Nanobody substitutions against a plastocyanin/azurin family protein

The target is a plastocyanin/azurin family copper-binding protein from Burkholderiaceae.

Target sequence: MQGHMQTQTQSPNAAVIRNFMFMPMAMTVKAGSTVTWKNLDGEPHTVVNDAGMFRSAALDQNDTYQFRFDKPGIYKIFCGIHPNMKQTITVQ

Starting nanobody, numbered sequentially along the chain: QVQLQESGGGLVQPGGSLRLSCAASGTIISSKSNGWYRQAPGKERELVASIGKSGRINYAESVEGRFTISRDNVKNTLYLQMNSLKPEDTAMYYCRDFDRLSWGQGTQVTVSS

Backbone model:
């Protein structure tokens, strides 16, 4: 077999923070998936689950946070610095 | 446990200056992103200044040019220098380690003629 071409695909489990918003604001992932958030704003943000199951350190511009979702359910996310920024992640 | 204690508030005339201090324990302020919030009577808390891990600083538009955030890594202390104070700056001021969700008691700043 010849050499392999690597196909660069963006993870369906990728989120960004931009303009004081989580993008996408709603996403669905499979149980066992890891979601990655990247802050694209110059302002700091955090990724906080409102039930207290996880919480990122402050993310400066271009910092990332990852969390693996093993348990099915609905996870509400907000920014602890700007609490009206919200996201919903459904894990199936 | 992270403990943050604000001090330096008080009564000041318009145009005056105050320096707020935030002494930290249980965290290393220089390795974190931190900031100052304020809450005026009847309003929600607002972030007025932040300093990131790399030293990047952001200000709310309402205080830019008048307030300066800084930190002293030896004393593990966050500061807010407030110059050219206006009555609209009257609020309870809170410092915060952005890794934490809890709030302290704050320090009152009152600007009145």
């Amino acid at each position: 077999m010849q050499g392999h071409m690597q196909t660069q695909t963006q993870s369906p489990n990728a989120a960004v923070i931009r303009n004081f918003m989580f993008m996408p604001m709603a996403m669905t992932v499979k149980a066992g998936s890891t979601v990655t958030w990247k802050n694209l704003d110059g302002e700091p943000h955090t990724v906080v689950n409102d039930a207290g199951m996880f919480r990122s350190a402050a993310l400066d511009q271009n910092d990332t946070y990852q969390f693996r979702f093993d348990k099915p359910g609905i996870y509400k996310i907000f920014c602890g610095i700007h609490p009206n920024m919200k996201q919903t992640i459904t894990v199936q | 446990q992270v403990q943050l204690q604000e001090s330096g508030g008080g009564l000041v005339q318009p145009g005056g200056s105050l320096r707020l201090s935030c002494a930290a324990s249980g965290t290393i302020i220089s390795s974190k992103s931190n900031g100052w919030y304020r809450q005026a009577p009847g309003k929600e808390r607002e972030l007025v200044a932040s300093i990131g891990k790399s030293g990047r600083i952001n200000y709310a538009e309402s205080v830019e040019g008048r307030f300066t955030i800084s930190r002293d890594n030896v004393k593990n202390t966050l500061y807010l220098q407030m110059n050219s104070l206006k009555p609209e700056d009257t609020a309870m001021y809170y410092c915060r380690d952005f890794d934490r969700l809890s709030w302290g008691q704050g320090t009152q700043v009152t600007v009145s003629s």

All structures here are model-generated, and the effects on binding are predicted from them rather than measured.

The first candidate, R56P/N58T in the nanobody's CDR2, is computed to be unfavorable. In the parent sequence, R56 rests against target G42 and hydrogen-bonds to target Q61, while N58 lies against target E43. The model cannot place the variant reliably, so its contacts are unknown. Proline lacks arginine's reach and constrains the backbone, but either substitution could be responsible.

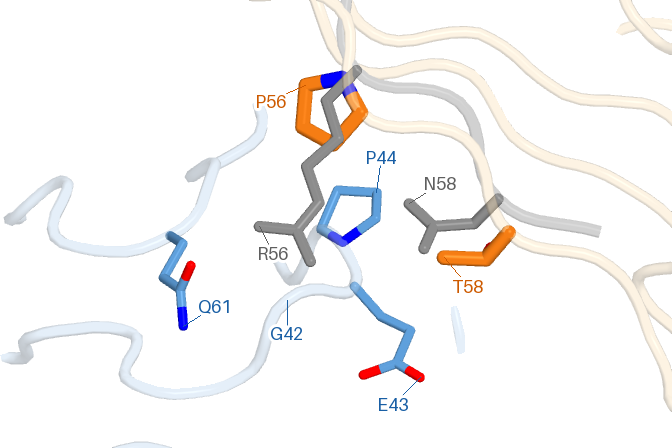
R56P/N58T near target G42, E43, P44 and Q61, with old side chains gray, new ones orange and target residues blue. In every panel, a dashed line is a polar contact in that particular model; the text follows the consensus of the predictions, so the two can differ.

With F98N/L101F in CDR3, predicted affinity decreases sharply. The parent's F98 packs against target P44 and I81, and its L101 against target R55 and G80. No dependable pose emerges. Asparagine is probably a poor partner for those nonpolar side chains, and phenylalanine may be too bulky for leucine's place.

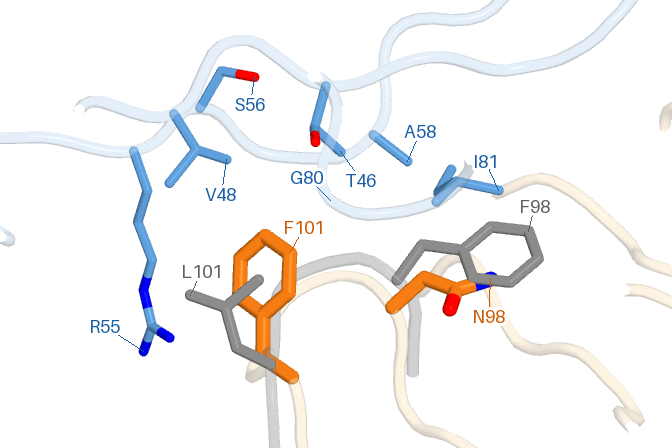
F98N/L101F with nearby target residues, including V48, R55, G80 and I81.

G52I/D99G is much less likely to bind, by the model. G52 in CDR2 only grazes target D60, whereas D99 in CDR3 sits against target A57 and hydrogen-bonds to the backbone of target A58. The variant's placement is uncertain, but glycine cannot supply those side-chain contacts, and a branched isoleucine might crowd the interface.

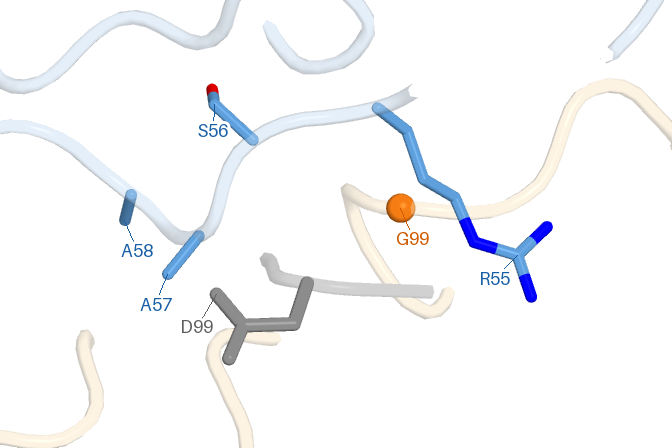
D99G beside target R55, S56, A57 and A58.

K53E/R100F is expected to reduce affinity substantially. K53 in CDR2 forms a salt bridge with target D63, hydrogen-bonds to the backbone of target A58, and meets target D60 through both packing and a bond from its own backbone. R100 in CDR3 sits near the similarly charged target R55. There is no reliable pose, but repulsion between glutamate and the two target aspartates plausibly outweighs any relief from removing R100.

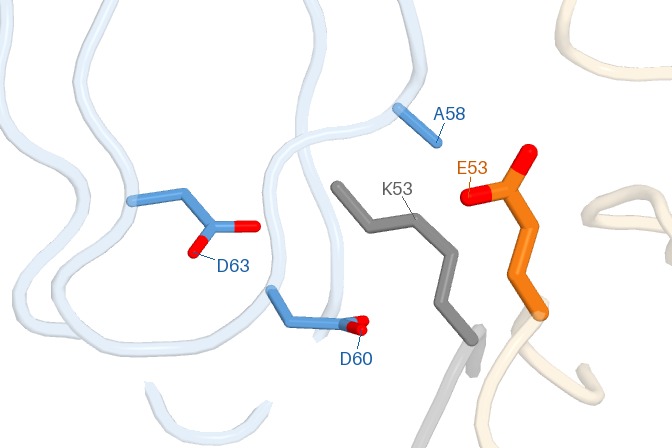
K53E with target A58, D60 and D63.

G52I/N58Y is far inferior by the score. Both CDR2 positions gain bulk, one beside target D60 and the other against target E43, and the model finds no convincing complex. Crowding is a reasonable guess, though neither candidate containing G52I tests it alone.

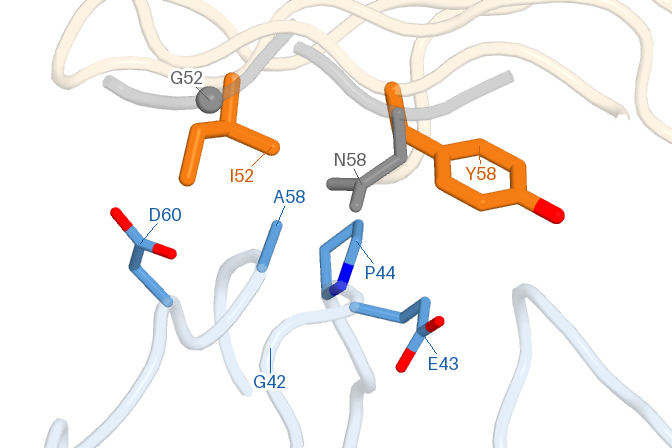
G52I/N58Y among target G42, E43, P44, A58 and D60.

N34F, in CDR1, is computed to be favorable and joins the parent sequence. Neither asparagine nor phenylalanine keeps a consistent contact with the target here, so the contacts do not explain the gain. An effect on the nanobody's own packing is possible.

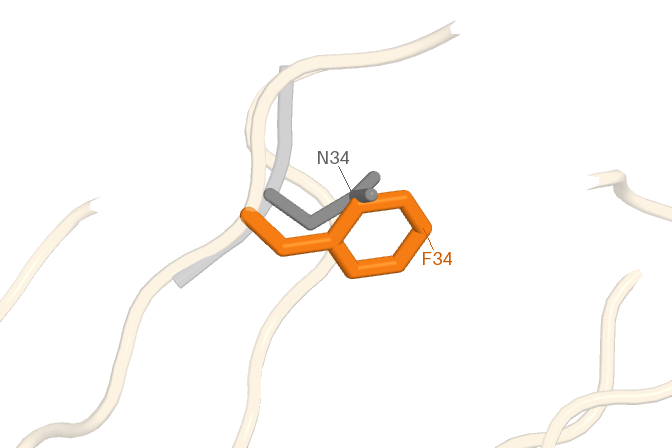
N34F, with no target residue close enough to be drawn.

For R56E/R96M, predicted affinity decreases steeply from that of the new parent. R56E reverses the charge beside target G42 and Q61, in a region that also holds the acidic target E43 and D60. R96M removes the CDR3 side chain that hydrogen-bonds to the backbone of target G80. Either could hurt, and the variant has no trustworthy pose to inspect.

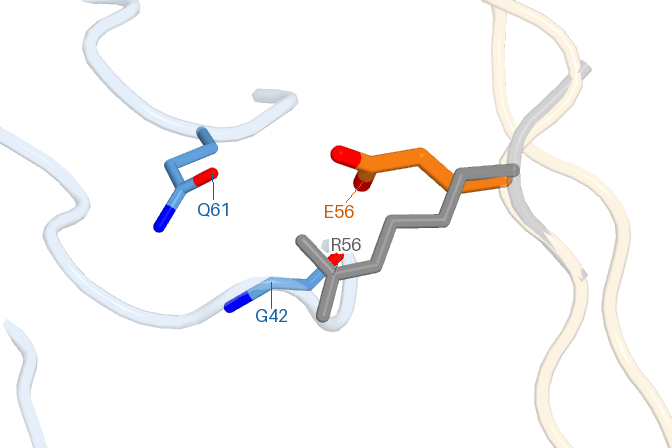
R56E laid onto the parent's pose near target G42 and Q61.

The model rates K53N/R96Y as far less likely to bind. Neutral asparagine cannot keep K53's salt bridge to target D63, and a rigid tyrosine may miss the backbone of target G80 that flexible R96 reaches. Both explanations rest on the parent's contacts, since the variant's binding mode is unresolved.

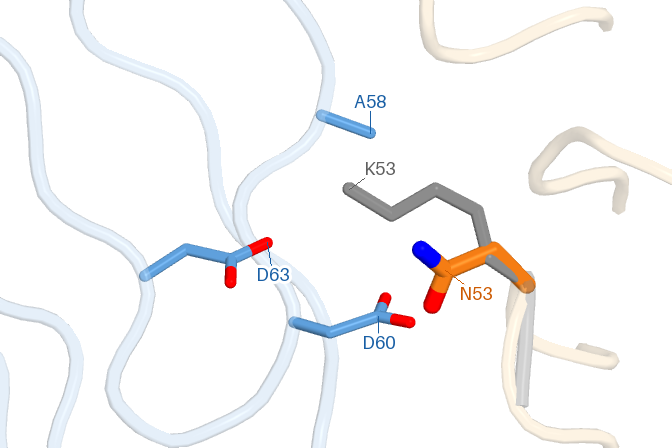
K53N overlaid on the parent's pose with target A58, D60 and D63.

K53L/R56P is computed to be strongly unfavorable. Leucine keeps some of lysine's hydrocarbon bulk but offers target D63 no charge, and proline cannot donate R56's hydrogen bond to target Q61. No clear pose results, which is consistent with CDR2 needing positive, polar groups against this acidic surface.

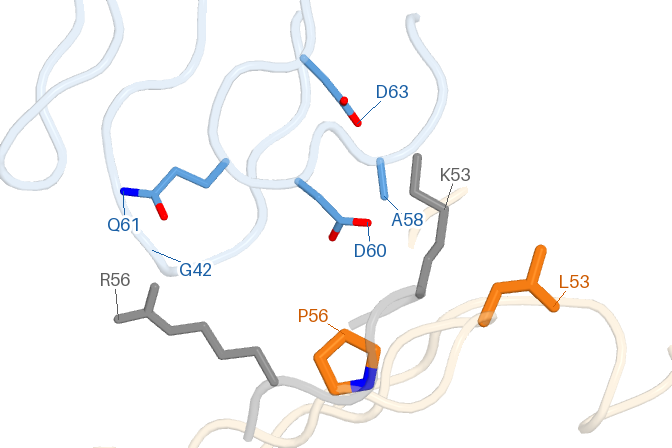
K53L/R56P near target G42, A58, D60, Q61 and D63.

D99M alone is expected to reduce affinity greatly, and the model no longer settles on a complex. As a single substitution, it shows that position 99 matters in its own right. Aspartate's short carboxylate side chain seems suited to bonding with the backbone of target A58 while fitting against target A57, a job that long, nonpolar methionine would do poorly.

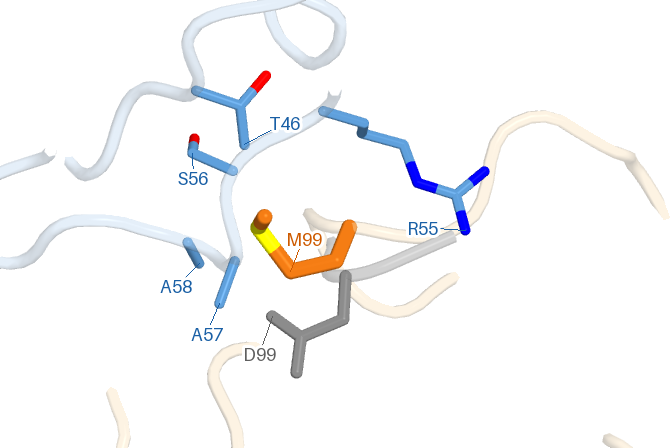
D99M laid onto the parent's pose beside target T46 and R55 through A58.

By the score, N58R/D99V is markedly inferior. Arginine could in principle pair with target E43, which N58 touches, but there is no credible pose to support that. Valine is close to aspartate in size, yet its side chain cannot hydrogen-bond to target A58, making position 99 the likelier cause.

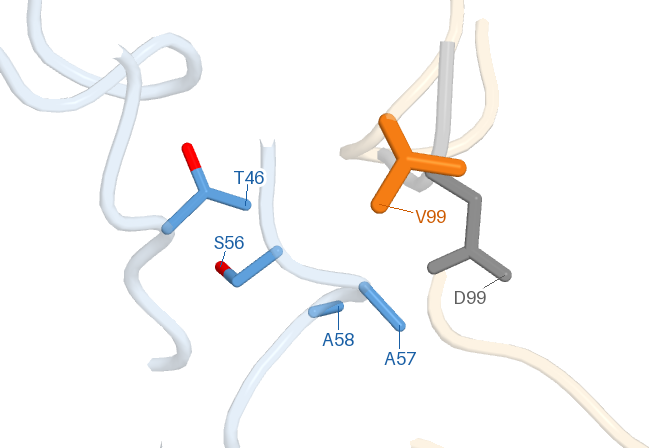
D99V overlaid on the parent's pose near target T46, S56, A57 and A58.

With S54R/R100E, predicted affinity increases, and both substitutions are carried forward. S54 in CDR2 offers target D60 only a backbone hydrogen bond. R54 packs against that aspartate, forms salt bridges with target D60 and D63, and bonds to the backbone of target Q61. In CDR3, R100 has no stable contact in the parent, whereas E100 forms a salt bridge with target R55. K53 also regains its bond to the backbone of target A58, which is missing in the N34F parent. Each new charge complements its surroundings, so both may contribute.

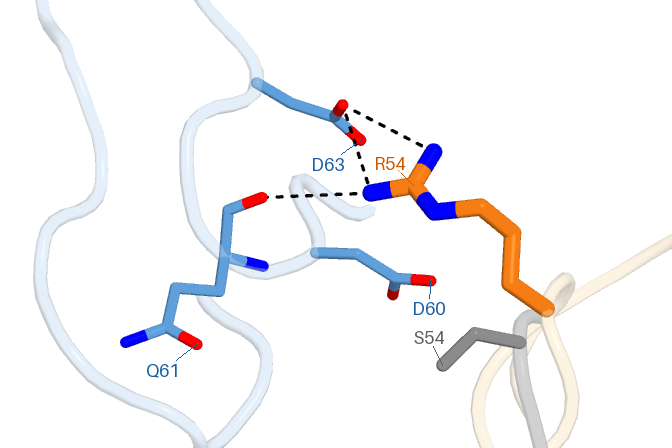
S54R with target D60, Q61 and D63.

S33D/K53D is much less likely to bind than this updated parent, by the model. S33 in CDR1 hydrogen-bonds to target D60, and K53 engages target D60 and D63. The variant cannot be placed with confidence, probably because it brings two more carboxylates toward an already negative patch.

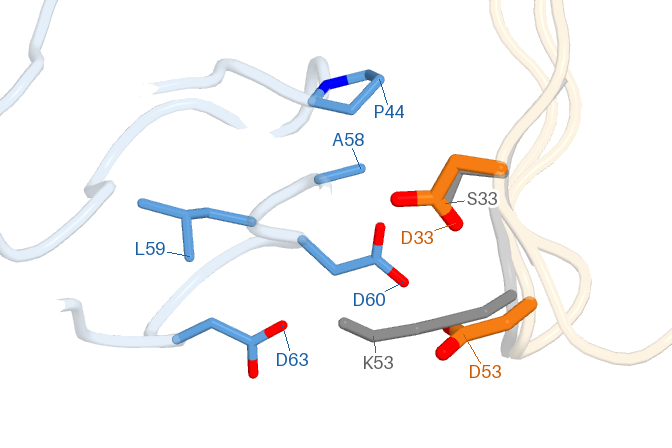
S33D/K53D laid onto the parent's pose near target P44, A58, L59, D60 and D63.

S33A/G52S is expected to enhance affinity greatly, and this candidate becomes the parent sequence. A33 gives up serine's hydrogen bond to target D60 and instead packs against target P44. S52 supplies a hydrogen bond to that same aspartate, which glycine only brushes, and also touches target P44. In effect, the hydroxyl moves from CDR1 to CDR2 while the proline gains two neighbors. Serine's small size may let it fit where isoleucine would not, but the gain belongs to the pair.

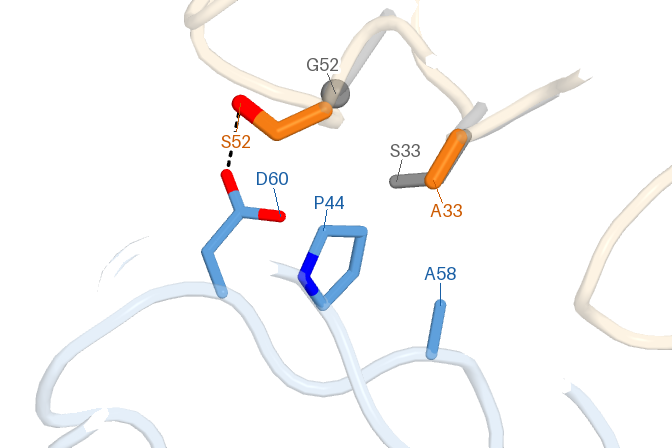
S33A/G52S beside target P44, A58 and D60.

F98Y/D99E is computed to be highly unfavorable, although both substitutions are conservative. Tyrosine adds a hydroxyl to the ring that lies on target P44 and I81. Glutamate lengthens a residue that, in this parent, touches target A57, bonds to the backbone of target A58 and uses its own backbone to bond with target R55. The pose becomes uncertain, suggesting that this stretch of CDR3 has little room for adjustment.

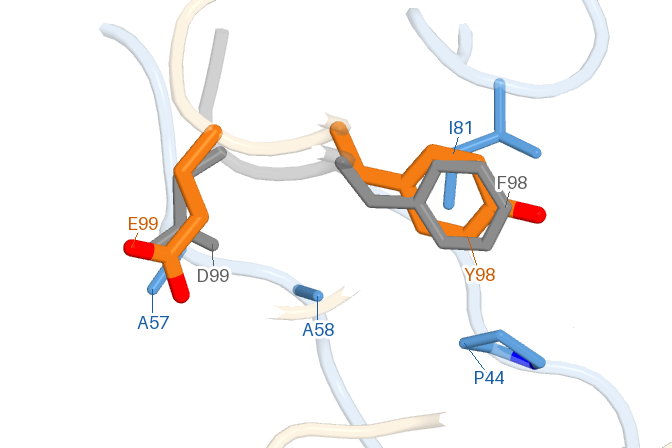
F98Y/D99E with target P44, A57, A58 and I81.

R96I/F98L brings a large decrease in predicted affinity. L98 still packs against target P44 and I81, but I96 loses arginine's bond to target G80 and finds no lasting replacement. Elsewhere, framework Y37 loses its hydrogen bond to the backbone of target I81, and K53 loses those to target A58 and D60. New contacts from S52 and R56 to target D60, and from N58 to target G42, evidently do not compensate. The spread of changes suggests that the nanobody shifts on the surface.

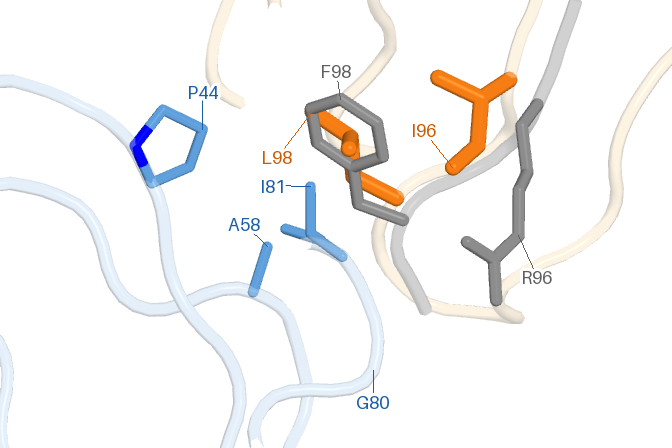
R96I/F98L near target P44, A58, G80 and I81.

The best design overall is S33A/N34F/G52S/S54R/R100E. It is far superior to the start by the score, and its interface is modelled with confidence.

Final sequence: QVQLQESGGGLVQPGGSLRLSCAASGTIISSKAFGWYRQAPGKERELVASISKRGRINYAESVEGRFTISRDNVKNTLYLQMNSLKPEDTAMYYCRDFDELSWGQGTQVTVSS

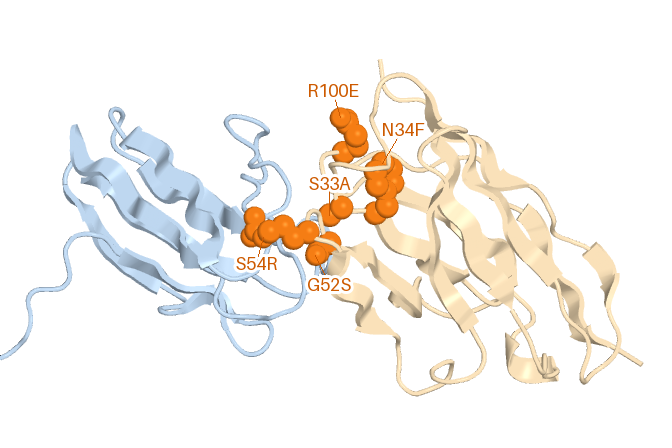
The whole final complex, with the target pale blue, the nanobody pale orange and side chains that differ from the start as orange spheres.

Against this target, the predictions favor matching charge locally: nanobody K53 and R54 against target D60 and D63, and nanobody E100 against target R55. They also favor small residues near target P44, with A33 providing packing and S52 adding a hydroxyl for target D60. F34 is preferred without any steady target contact.

The favored CDR3 keeps aromatic F98 on target P44 and I81, L101 on target V48 and R55, and the short, acidic D99 at the backbone of target A58. R96 and Y37 bond to the backbone of target G80 and I81, respectively, while R56 and N58 cover target G42 and E43. The predictions argue against acidic residues facing the target's acidic patch, a bulky residue at nanobody position 52, and replacing K53, R96, F98 or D99. Of these cautions, only the one for D99 is backed by a single substitution, and the rest are inferred from pairs.